# Fitting an antibody to the surface of YbeY

The antibody Fv studied here covers a patch of helices and loops on YbeY, an endoribonuclease from Pseudomonadota. The patch mixes leucine, isoleucine and phenylalanine side chains with charged ones. Nothing here rests on binding measurements; every structure and effect is a prediction.

Target: MPAQALEKQKPHNRKNSVFEVTLRIVDKEEMSILNARFRYKQGPTNVLSFPCELPTGIKLKTLPLGDIVICADIVNQEAQVQQKSTDAHWVHMLVHGILHLLGFDHATTHDAEIMESEEIRILTLMGFPNPYH

Starting antibody: VH: QVQLQQSGAELVKPGASVKISCKASGYTYKADYINWVKQRPGKGLEWIGQIFLVNGDTNYNGKFKGKATLTADKSSSTAYMQFSSLTSEDSAVYFCARSFGLYPGPFHYWGQGTTLTVSS VL: DIQMTQTTSSLSASLGDRVSISCRASQDISNYLNWYQQKPDGTVKLLIHYASLLHSGVPSRFSGSGFGTDYSLTITNLEQEDIATYFCQQTYGDSYTFGAGTKLEIK

The predicted pose of the binder on its target:
């Protein structure tokens, strides 16, 4: 399960904080509704990330990042089309979604390179190949 | 783009206190740490500690516990390092460095350095 | 604390050369190994993180390798701008530690 793998990757030296992510797996119909409602786009997509604002002035041991919604059918189809391991593609999509919750994006070439480097590092720690080759 | 801007050089007397600032600008990350590093002339780099900007949690090199105090103002994205009871051994260049990501990663961006001179 | 050893304190090489700078950790650091460049004016920049991942904007003639306790930074086709001191750093332990640095000079 992706959540167990992510627990093993919690920062070793960040003793007082644990990030929390909610994962929801949906079908194409539900993803289409969410994508239309919250992104104003027609049709389903593979992953949506919904950040949660972190409280200020209050120290919490568990820091909620938000929700990741994954359409299983699309992710499985993408793995087949791209000739990737199903597990590797799922983990990549989850890591990608979590990094978005943390504030990474890929709007510029520089931002994309930073985000991709972090994805590669995490996937390598988990024993998966570089998803960008 | 400028990611970290440190306050200017300081000349202080032994026994005084000093507070050095480090303002982070640009992209905001939830996993966003400011690290502090000491460099004396002819010496290598020493990590002093880090502060998590989201909640102000700190982690210190034990060598600097009780000597350095790290604080942050999240609303201005500014980290501070305060030294007390300064001695000539504290004369150095001090860097702040920004680290972000899920794992203990690199110091992605470094400030320009702040020269501290402790002289009688 | 995890000690980081750069046994070579300085290197002298010619333009266009290939050099390698070694870094050894006192224990296994699981590729939590970074390389930094400090120019003569004092500015510090990240080159390599996680032993082998190139930081954005860094020329591809820089590369990192190694695992466990033994790591290296390789610079090919040396250019004048590569005059700097190179530090390794581990971020595996509770305290982050740096190697003593290797100063690179061009003949």
């Amino acid at each position: 399960m992706p959540a167990q793998a992510l627990e093993k990757q919690k920062p070793h030296n960040r003793k007082n904080s644990v990030f929390e992510v909610t994962l929801r797996i949906v079908d194409k119909e539900e993803m289409s509704i969410l994508n239309a409602r919250f992104r104003y786009k027609q049709g389903p997509t593979n992953v949506l990330s919904f950040p949660c604002e972190l409280p200020t002035g209050i120290k919490l041991k568990t820091l909620p990042l938000g929700d990741i919604v994954i359409c299983a059918d699309i992710v499985n189809q993408e793995a087949q089309v791209q000739q990737k391991s199903t597990d590797a593609h799922w983990v990549h999509m989850l890591v990608h979604g979590i990094l978005h919750l943390l504030g990474f994006d890929h709007a510029t070439t520089h931002d994309a390179e930073i985000m991709e480097s972090e994805e590669i590092r995490i996937l390598t720690l988990m024993g998966f190949p570089n998803p960008y080759h | 783009q400028v990611q970290l801007q440190q306050s200017g050089a300081e000349l202080v007397k032994p026994g005084a206190s000093v507070k050095i600032s480090c303002k982070a600008s640009g992209y905001t990350y939830k996993a966003d740490y400011i690290n502090w590093v000491k460099q004396r002339p002819g010496k290598g780099l020493e990590w002093i500690g880090q502060i998590f900007l989201v909640n102000g949690d700190t982690n210190y090199n034990g060598k600097f516990k009780g000597k350095a105090t790290l604080t942050a103002d999240k609303s201005s994205s500014t980290a501070y390092m305060q030294f007390s009871s300064l001695t000539s051994e504290d004369s150095a260049v001090y860097f702040c460095a920004r680290s972000f990501g899920l794992y203990p990663g690199p110091f992605h961006y470094w400030g320009q350095g702040t020269t501290l001179t402790v002289s009688s | 604390d995890i000690q980081m050893t750069q046994t070579t304190s300085s290197l002298s090489a010619s333009l266009g050369d290939r050099v390698s700078i070694s870094c050894r950790a006192s224990q296994d650091i699981s590729n939590y190994l970074n390389w930094y460049q400090q120019k003569p004016d004092g500015t510090v920049k990240l080159l390599i993180h996680y032993a082998s991942l190139l930081h954005s904007g860094v020329p591809s003639r820089f590369s990192g390798s190694g695992f466990g306790t033994d790591y290296s930074l390789t610079i090919t086709n040396l250019e004048q701008e590569d005059i700097a001191t190179y530090f390794c750093q581990q971020t595996y332990g509770d305290s982050y530690t740096f190697g003593a640095g290797t100063k690179l000079e061009i003949k």

Numbering runs sequentially along each chain, and antibody residues are marked heavy or light. Each candidate is built from, and compared with, the template: the best design so far.

## Loops facing the target helices

Problem: Heavy G101, in CDR-H3, grazes target F104 and E118. What does G101H do?

Solution: The candidate is inferior by the score, with no reliable binding pose. There may be too little room for a ring here.

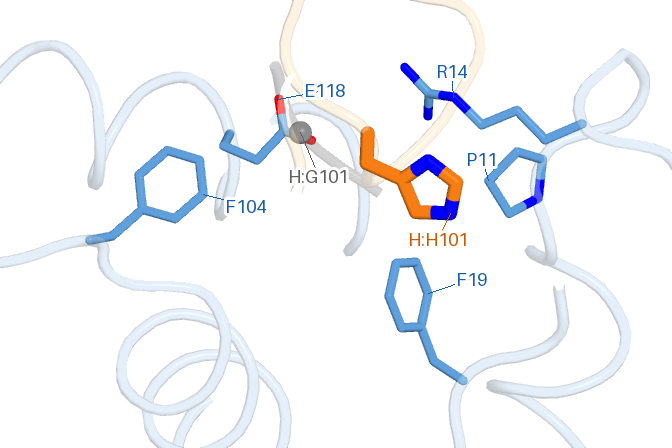
Heavy G101H laid onto the template's pose near target F104 and E118, with the old residue gray, the new orange and target residues blue. The close-ups each come from a single predicted structure, whose polar contacts are dashed; the description keeps to bonds found in a majority of the models.

Problem: Light L54, in CDR-L2, only brushes target S117. How does L54S fare?

Solution: The score is essentially unchanged, and the template stays. Serine brushes the same residue, so this side chain probably contributes little.

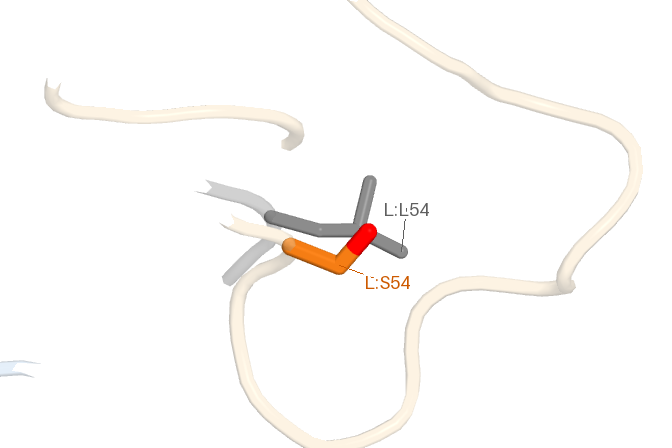
Light L54S, with no target residue close enough to draw.

Problem: Heavy A31 rests on target F19, while heavy Y109 hydrogen-bonds to target H110 and lies against I114. What follows from A31P/Y109W?

Solution: The pair is inferior by the score, and its placement is uncertain. Proline could strain CDR-H1 and tryptophan lacks the hydroxyl, but their effects cannot be separated.

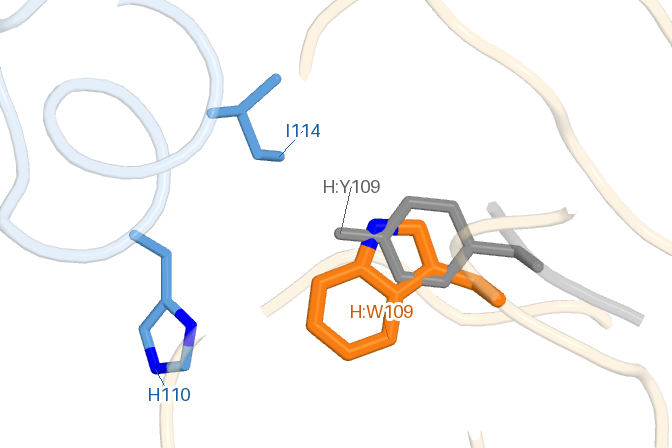
Heavy Y109W with target H110 and I114.

Problem: Light Y32, in CDR-L1, leans on target L125. Does Y32F matter?

Solution: Superior by the score, this candidate becomes the template. The ring still meets L125, and shedding a hydroxyl may suit that nonpolar neighbor. Heavy Y103 trades packing against target R121 for a backbone hydrogen bond, but it also does so with light L54S, making this a weak explanation.

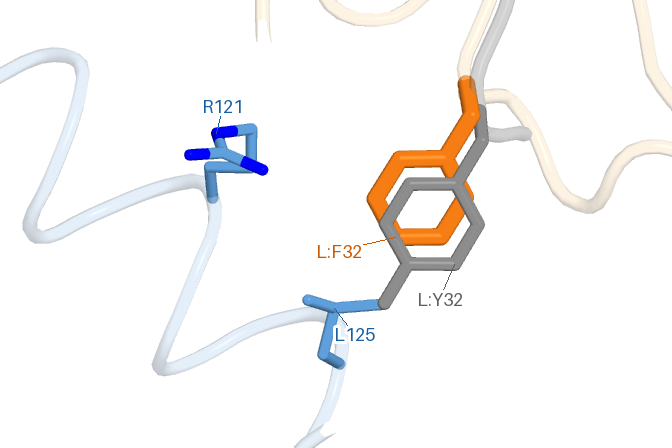
Light Y32F with target R121 and L125.

## CDR-H1 and the light-chain edge

Problem: Heavy Y29 lies across target G103 and F104. What happens with Y29Q?

Solution: The result is far inferior by the score and has no dependable pose. A flexible amide probably cannot replace a flat ring against this surface.

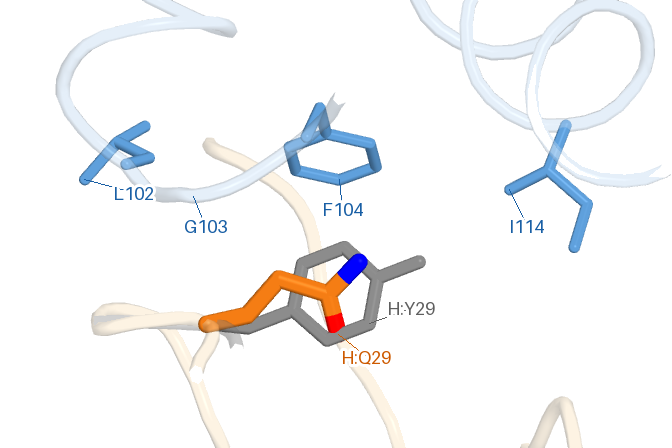
Heavy Y29Q with target G103 and F104.

Problem: Light Y50 covers target R121, T124 and L125, and light L53 contacts target I120. What about Y50H/L53T?

Solution: By the score, the pair is far inferior, and its position is unresolved. Both substitutions shrink the side chain and raise its polarity, so either could weaken packing along this helix.

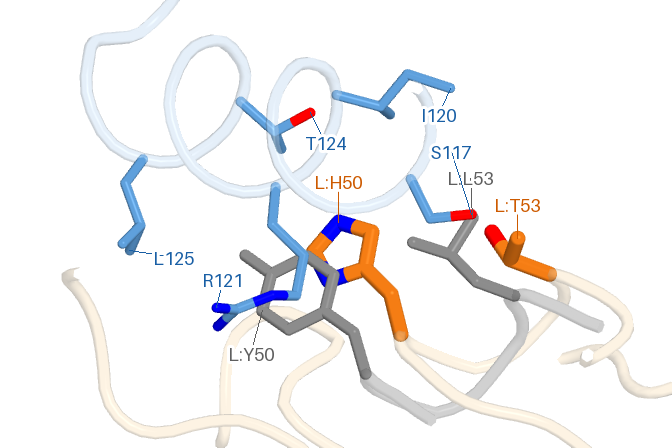
Light Y50H/L53T with target I120, R121, T124 and L125.

Problem: Light L53 meets target I120, and light Y96 skims target H12 and N13. How does L53Y/Y96K compare?

Solution: It is far inferior by the score, without a settled pose. Extra bulk beside I120 might be responsible, as might a lysine near the target's basic N-terminal stretch.

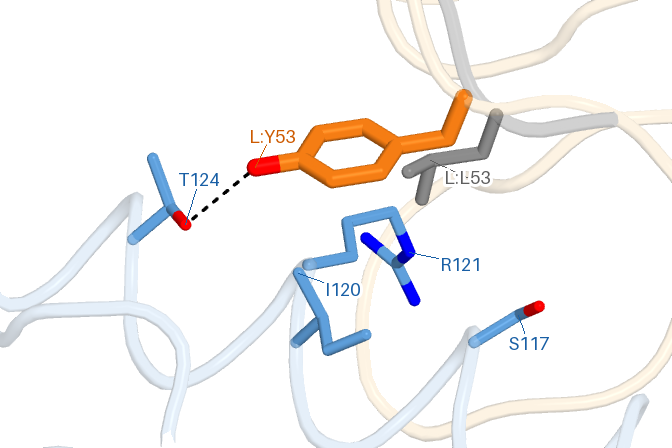
Light L53Y with target I120 and R121.

Problem: Heavy Y29 sits against target G103 and F104. What does Y29E bring?

Solution: The score marks it far inferior, and no trustworthy pose emerges. Since glutamine also fares badly, losing the ring is a likelier cause than charge alone.

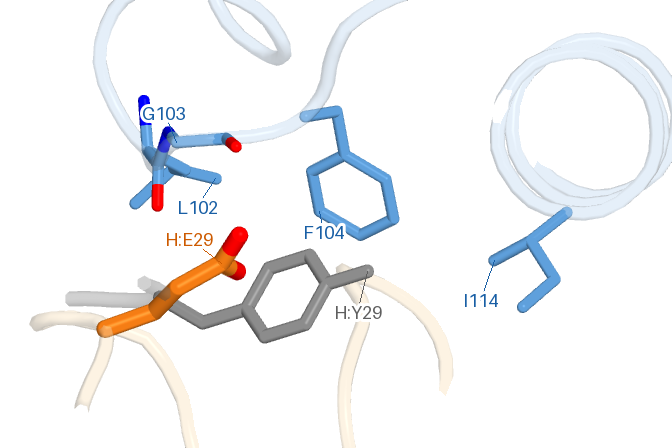
Heavy Y29E laid onto the template's pose beside target G103 and F104.

Problem: Heavy K30 hydrogen-bonds to the backbone of target C52, packs against target L54 and L102, and shares a backbone hydrogen bond with the latter. Light L53 touches target I120. What comes of heavy K30R/light L53R?

Solution: This candidate is far inferior by the score and cannot be placed reliably. Arginine's broad tip may not fit the lysine's niche, or may be repelled by target R121 when it replaces the leucine. Light L53 never changes alone, so its role stays uncertain.

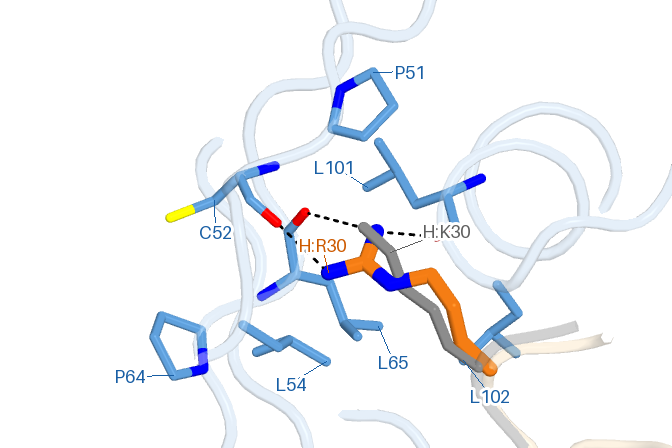
Heavy K30R with target C52, L54, L65 and L102.

## CDR-H3 and CDR-H2

Problem: Heavy S99, in CDR-H3, makes glancing contact with target H12. What is the effect of S99E?

Solution: It is far superior by the score and takes over as template. Glutamate forms a salt bridge with target R14, which gives up its hydrogen bond to heavy Y33. Heavy G105 and K30 gain hydrogen bonds to target R121 and L65, respectively, and heavy F100 packs against target I114. The charge pairing plausibly steadies the wider interface.

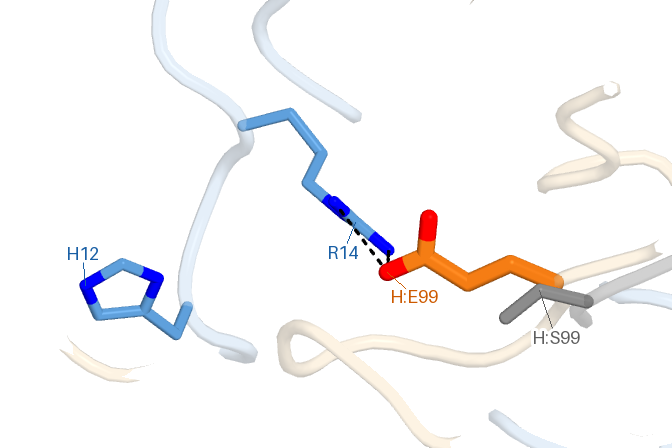
Heavy S99E with target H12 and R14.

Problem: Heavy G56, in CDR-H2, has no lasting contact with the target. What does G56E change?

Solution: The two designs are about level by the score, so the template stands. Glutamate finds no partner either, and heavy K30 loses its bond to target L65 at no evident cost.

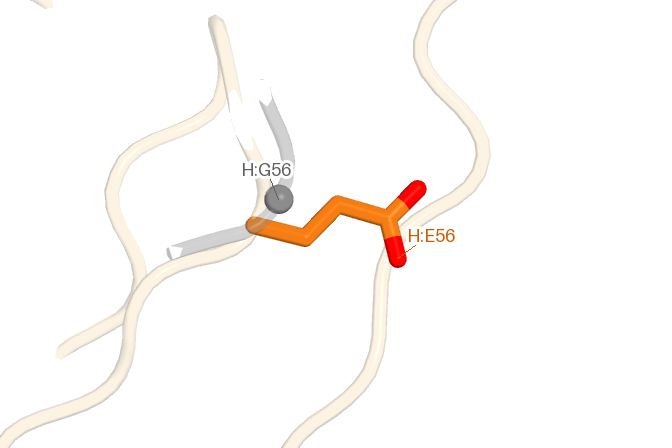
Heavy G56E, with no target residue near enough to show.

Problem: Heavy E99 forms a salt bridge with target R14. Where does E99R lead?

Solution: To a design far inferior by the score, with no credible pose. Attraction presumably turns into repulsion. Serine, glutamate and arginine together suggest that this position responds to charge.

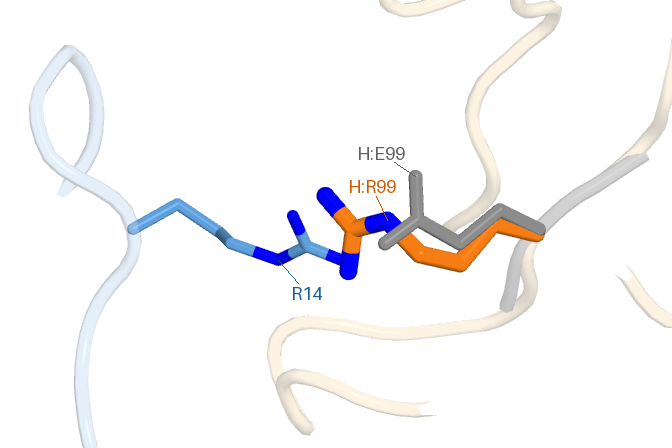
Heavy E99R laid onto the template's pose beside target R14.

Problem: Heavy G56 has no steady target partner. How does G56S do?

Solution: The score hardly moves, and the template is kept. Serine also stays clear of the target, although heavy P104 stops packing against target R14. This position appears tolerant.

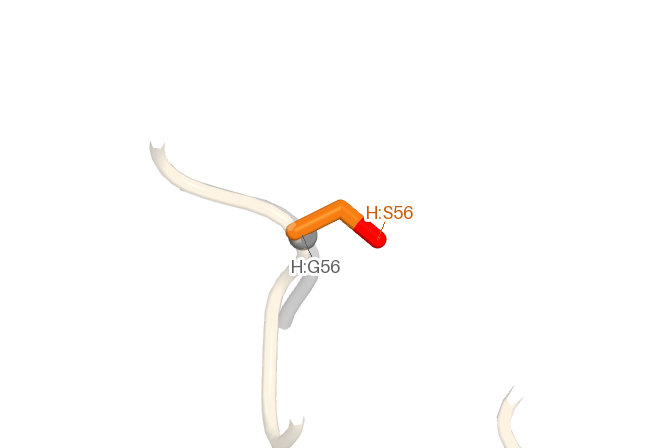
Heavy G56S, with no target residue within drawing range.

Problem: Heavy G105 hydrogen-bonds through its backbone to target R121. What results from G105D?

Solution: The candidate is far inferior by the score. Aspartate makes a salt bridge with R121 but also approaches target E118, a like charge. Heavy E99 and Y33 switch from target R14 to K15. Repulsion and a disturbed loop probably outweigh the new bridge.

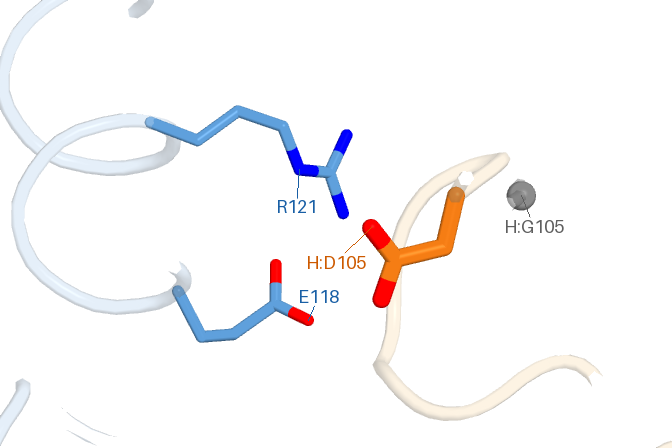
Heavy G105D with target E118 and R121.

## The heavy-chain rim and the CDR-H3 turn

Problem: Heavy Y27 rests against target D105, while heavy G56 lacks a regular contact. What does Y27N/G56E yield?

Solution: Superior by the score, the pair is carried forward. Asparagine only grazes target D105 and D111, and glutamate remains unpartnered. Elsewhere, light Y92 gains packing against target P11 and H12, plus a backbone hydrogen bond with H12. G56E alone makes little difference, which points to Y27N or the combination. The local contacts do not explain the gain.

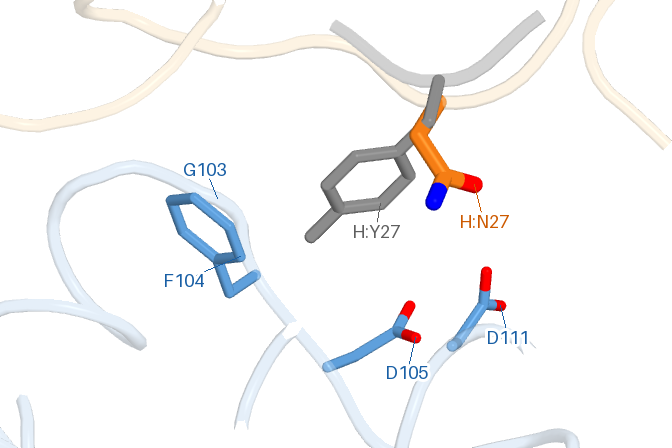
Heavy Y27N with target D105 and D111.

Problem: Heavy P106 lightly touches target R121. How does P106V turn out?

Solution: Far inferior by the score, it leaves the pose undetermined. With so little direct contact, proline probably matters by holding CDR-H3 in shape.

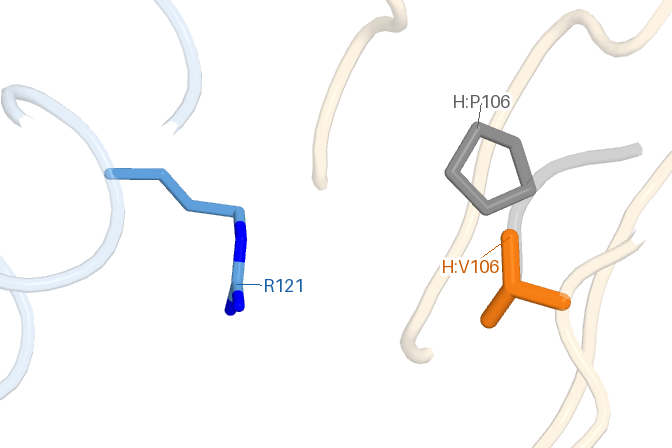
Heavy P106V with target R121.

Problem: The backbone of heavy G105 bonds to target R121. What happens with G105S?

Solution: It is inferior by the score. Serine hydrogen-bonds to R121, but light Y92 loses its packing against target P11, and light D94 its bond to target N13. As with aspartate, adding a side chain seems to shift the fit elsewhere.

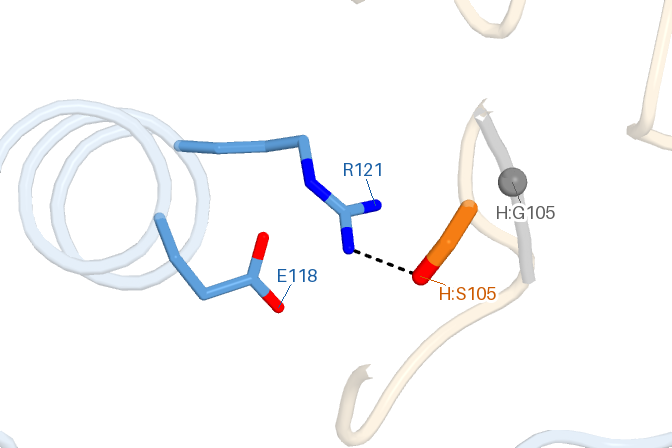
Heavy G105S with target E118 and R121.

## What the YbeY surface asks for

The best design carries heavy Y27N/G56E/S99E and light Y32F. It is far superior to the start by the score, and its interface is predicted with confidence.

Final antibody: VH: QVQLQQSGAELVKPGASVKISCKASGNTYKADYINWVKQRPGKGLEWIGQIFLVNEDTNYNGKFKGKATLTADKSSSTAYMQFSSLTSEDSAVYFCAREFGLYPGPFHYWGQGTTLTVSS VL: DIQMTQTTSSLSASLGDRVSISCRASQDISNFLNWYQQKPDGTVKLLIHYASLLHSGVPSRFSGSGFGTDYSLTITNLEQEDIATYFCQQTYGDSYTFGAGTKLEIK

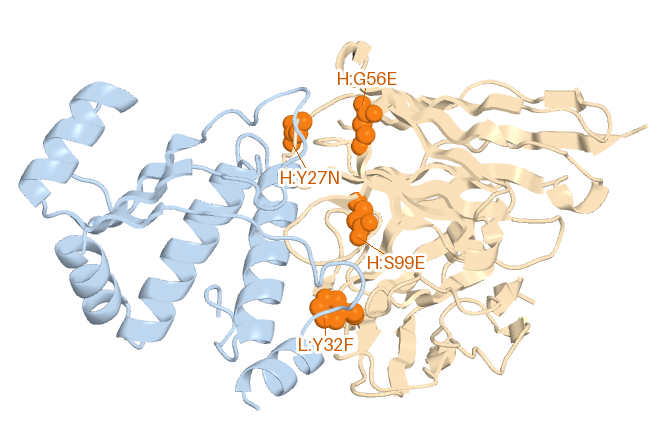
The final complex, with the target pale blue, the antibody pale orange and side chains that differ from the start as orange spheres.

The predictions favor an acid at heavy 99 to meet target R14, a ring at heavy 29 over target G103 and F104, and phenylalanine at light 32 against target L125. In CDR-H3 they favor keeping heavy G101, G105 and P106, probably to preserve a loop whose backbone bonds to target R121 and whose F100, L102 and Y103 cover nonpolar target side chains.

Heavy A31, K30 and Y109 and light Y50, L53 and Y96 also contact the target and look worth keeping, though they change only in pairs. Heavy 56 and light 54 tolerate the substitutions tried, and heavy 27 does not appear to need its ring.

The modelled interface argues against a positive charge facing target R14, an acid beside target E118, and a polar chain in place of the ring on target F104.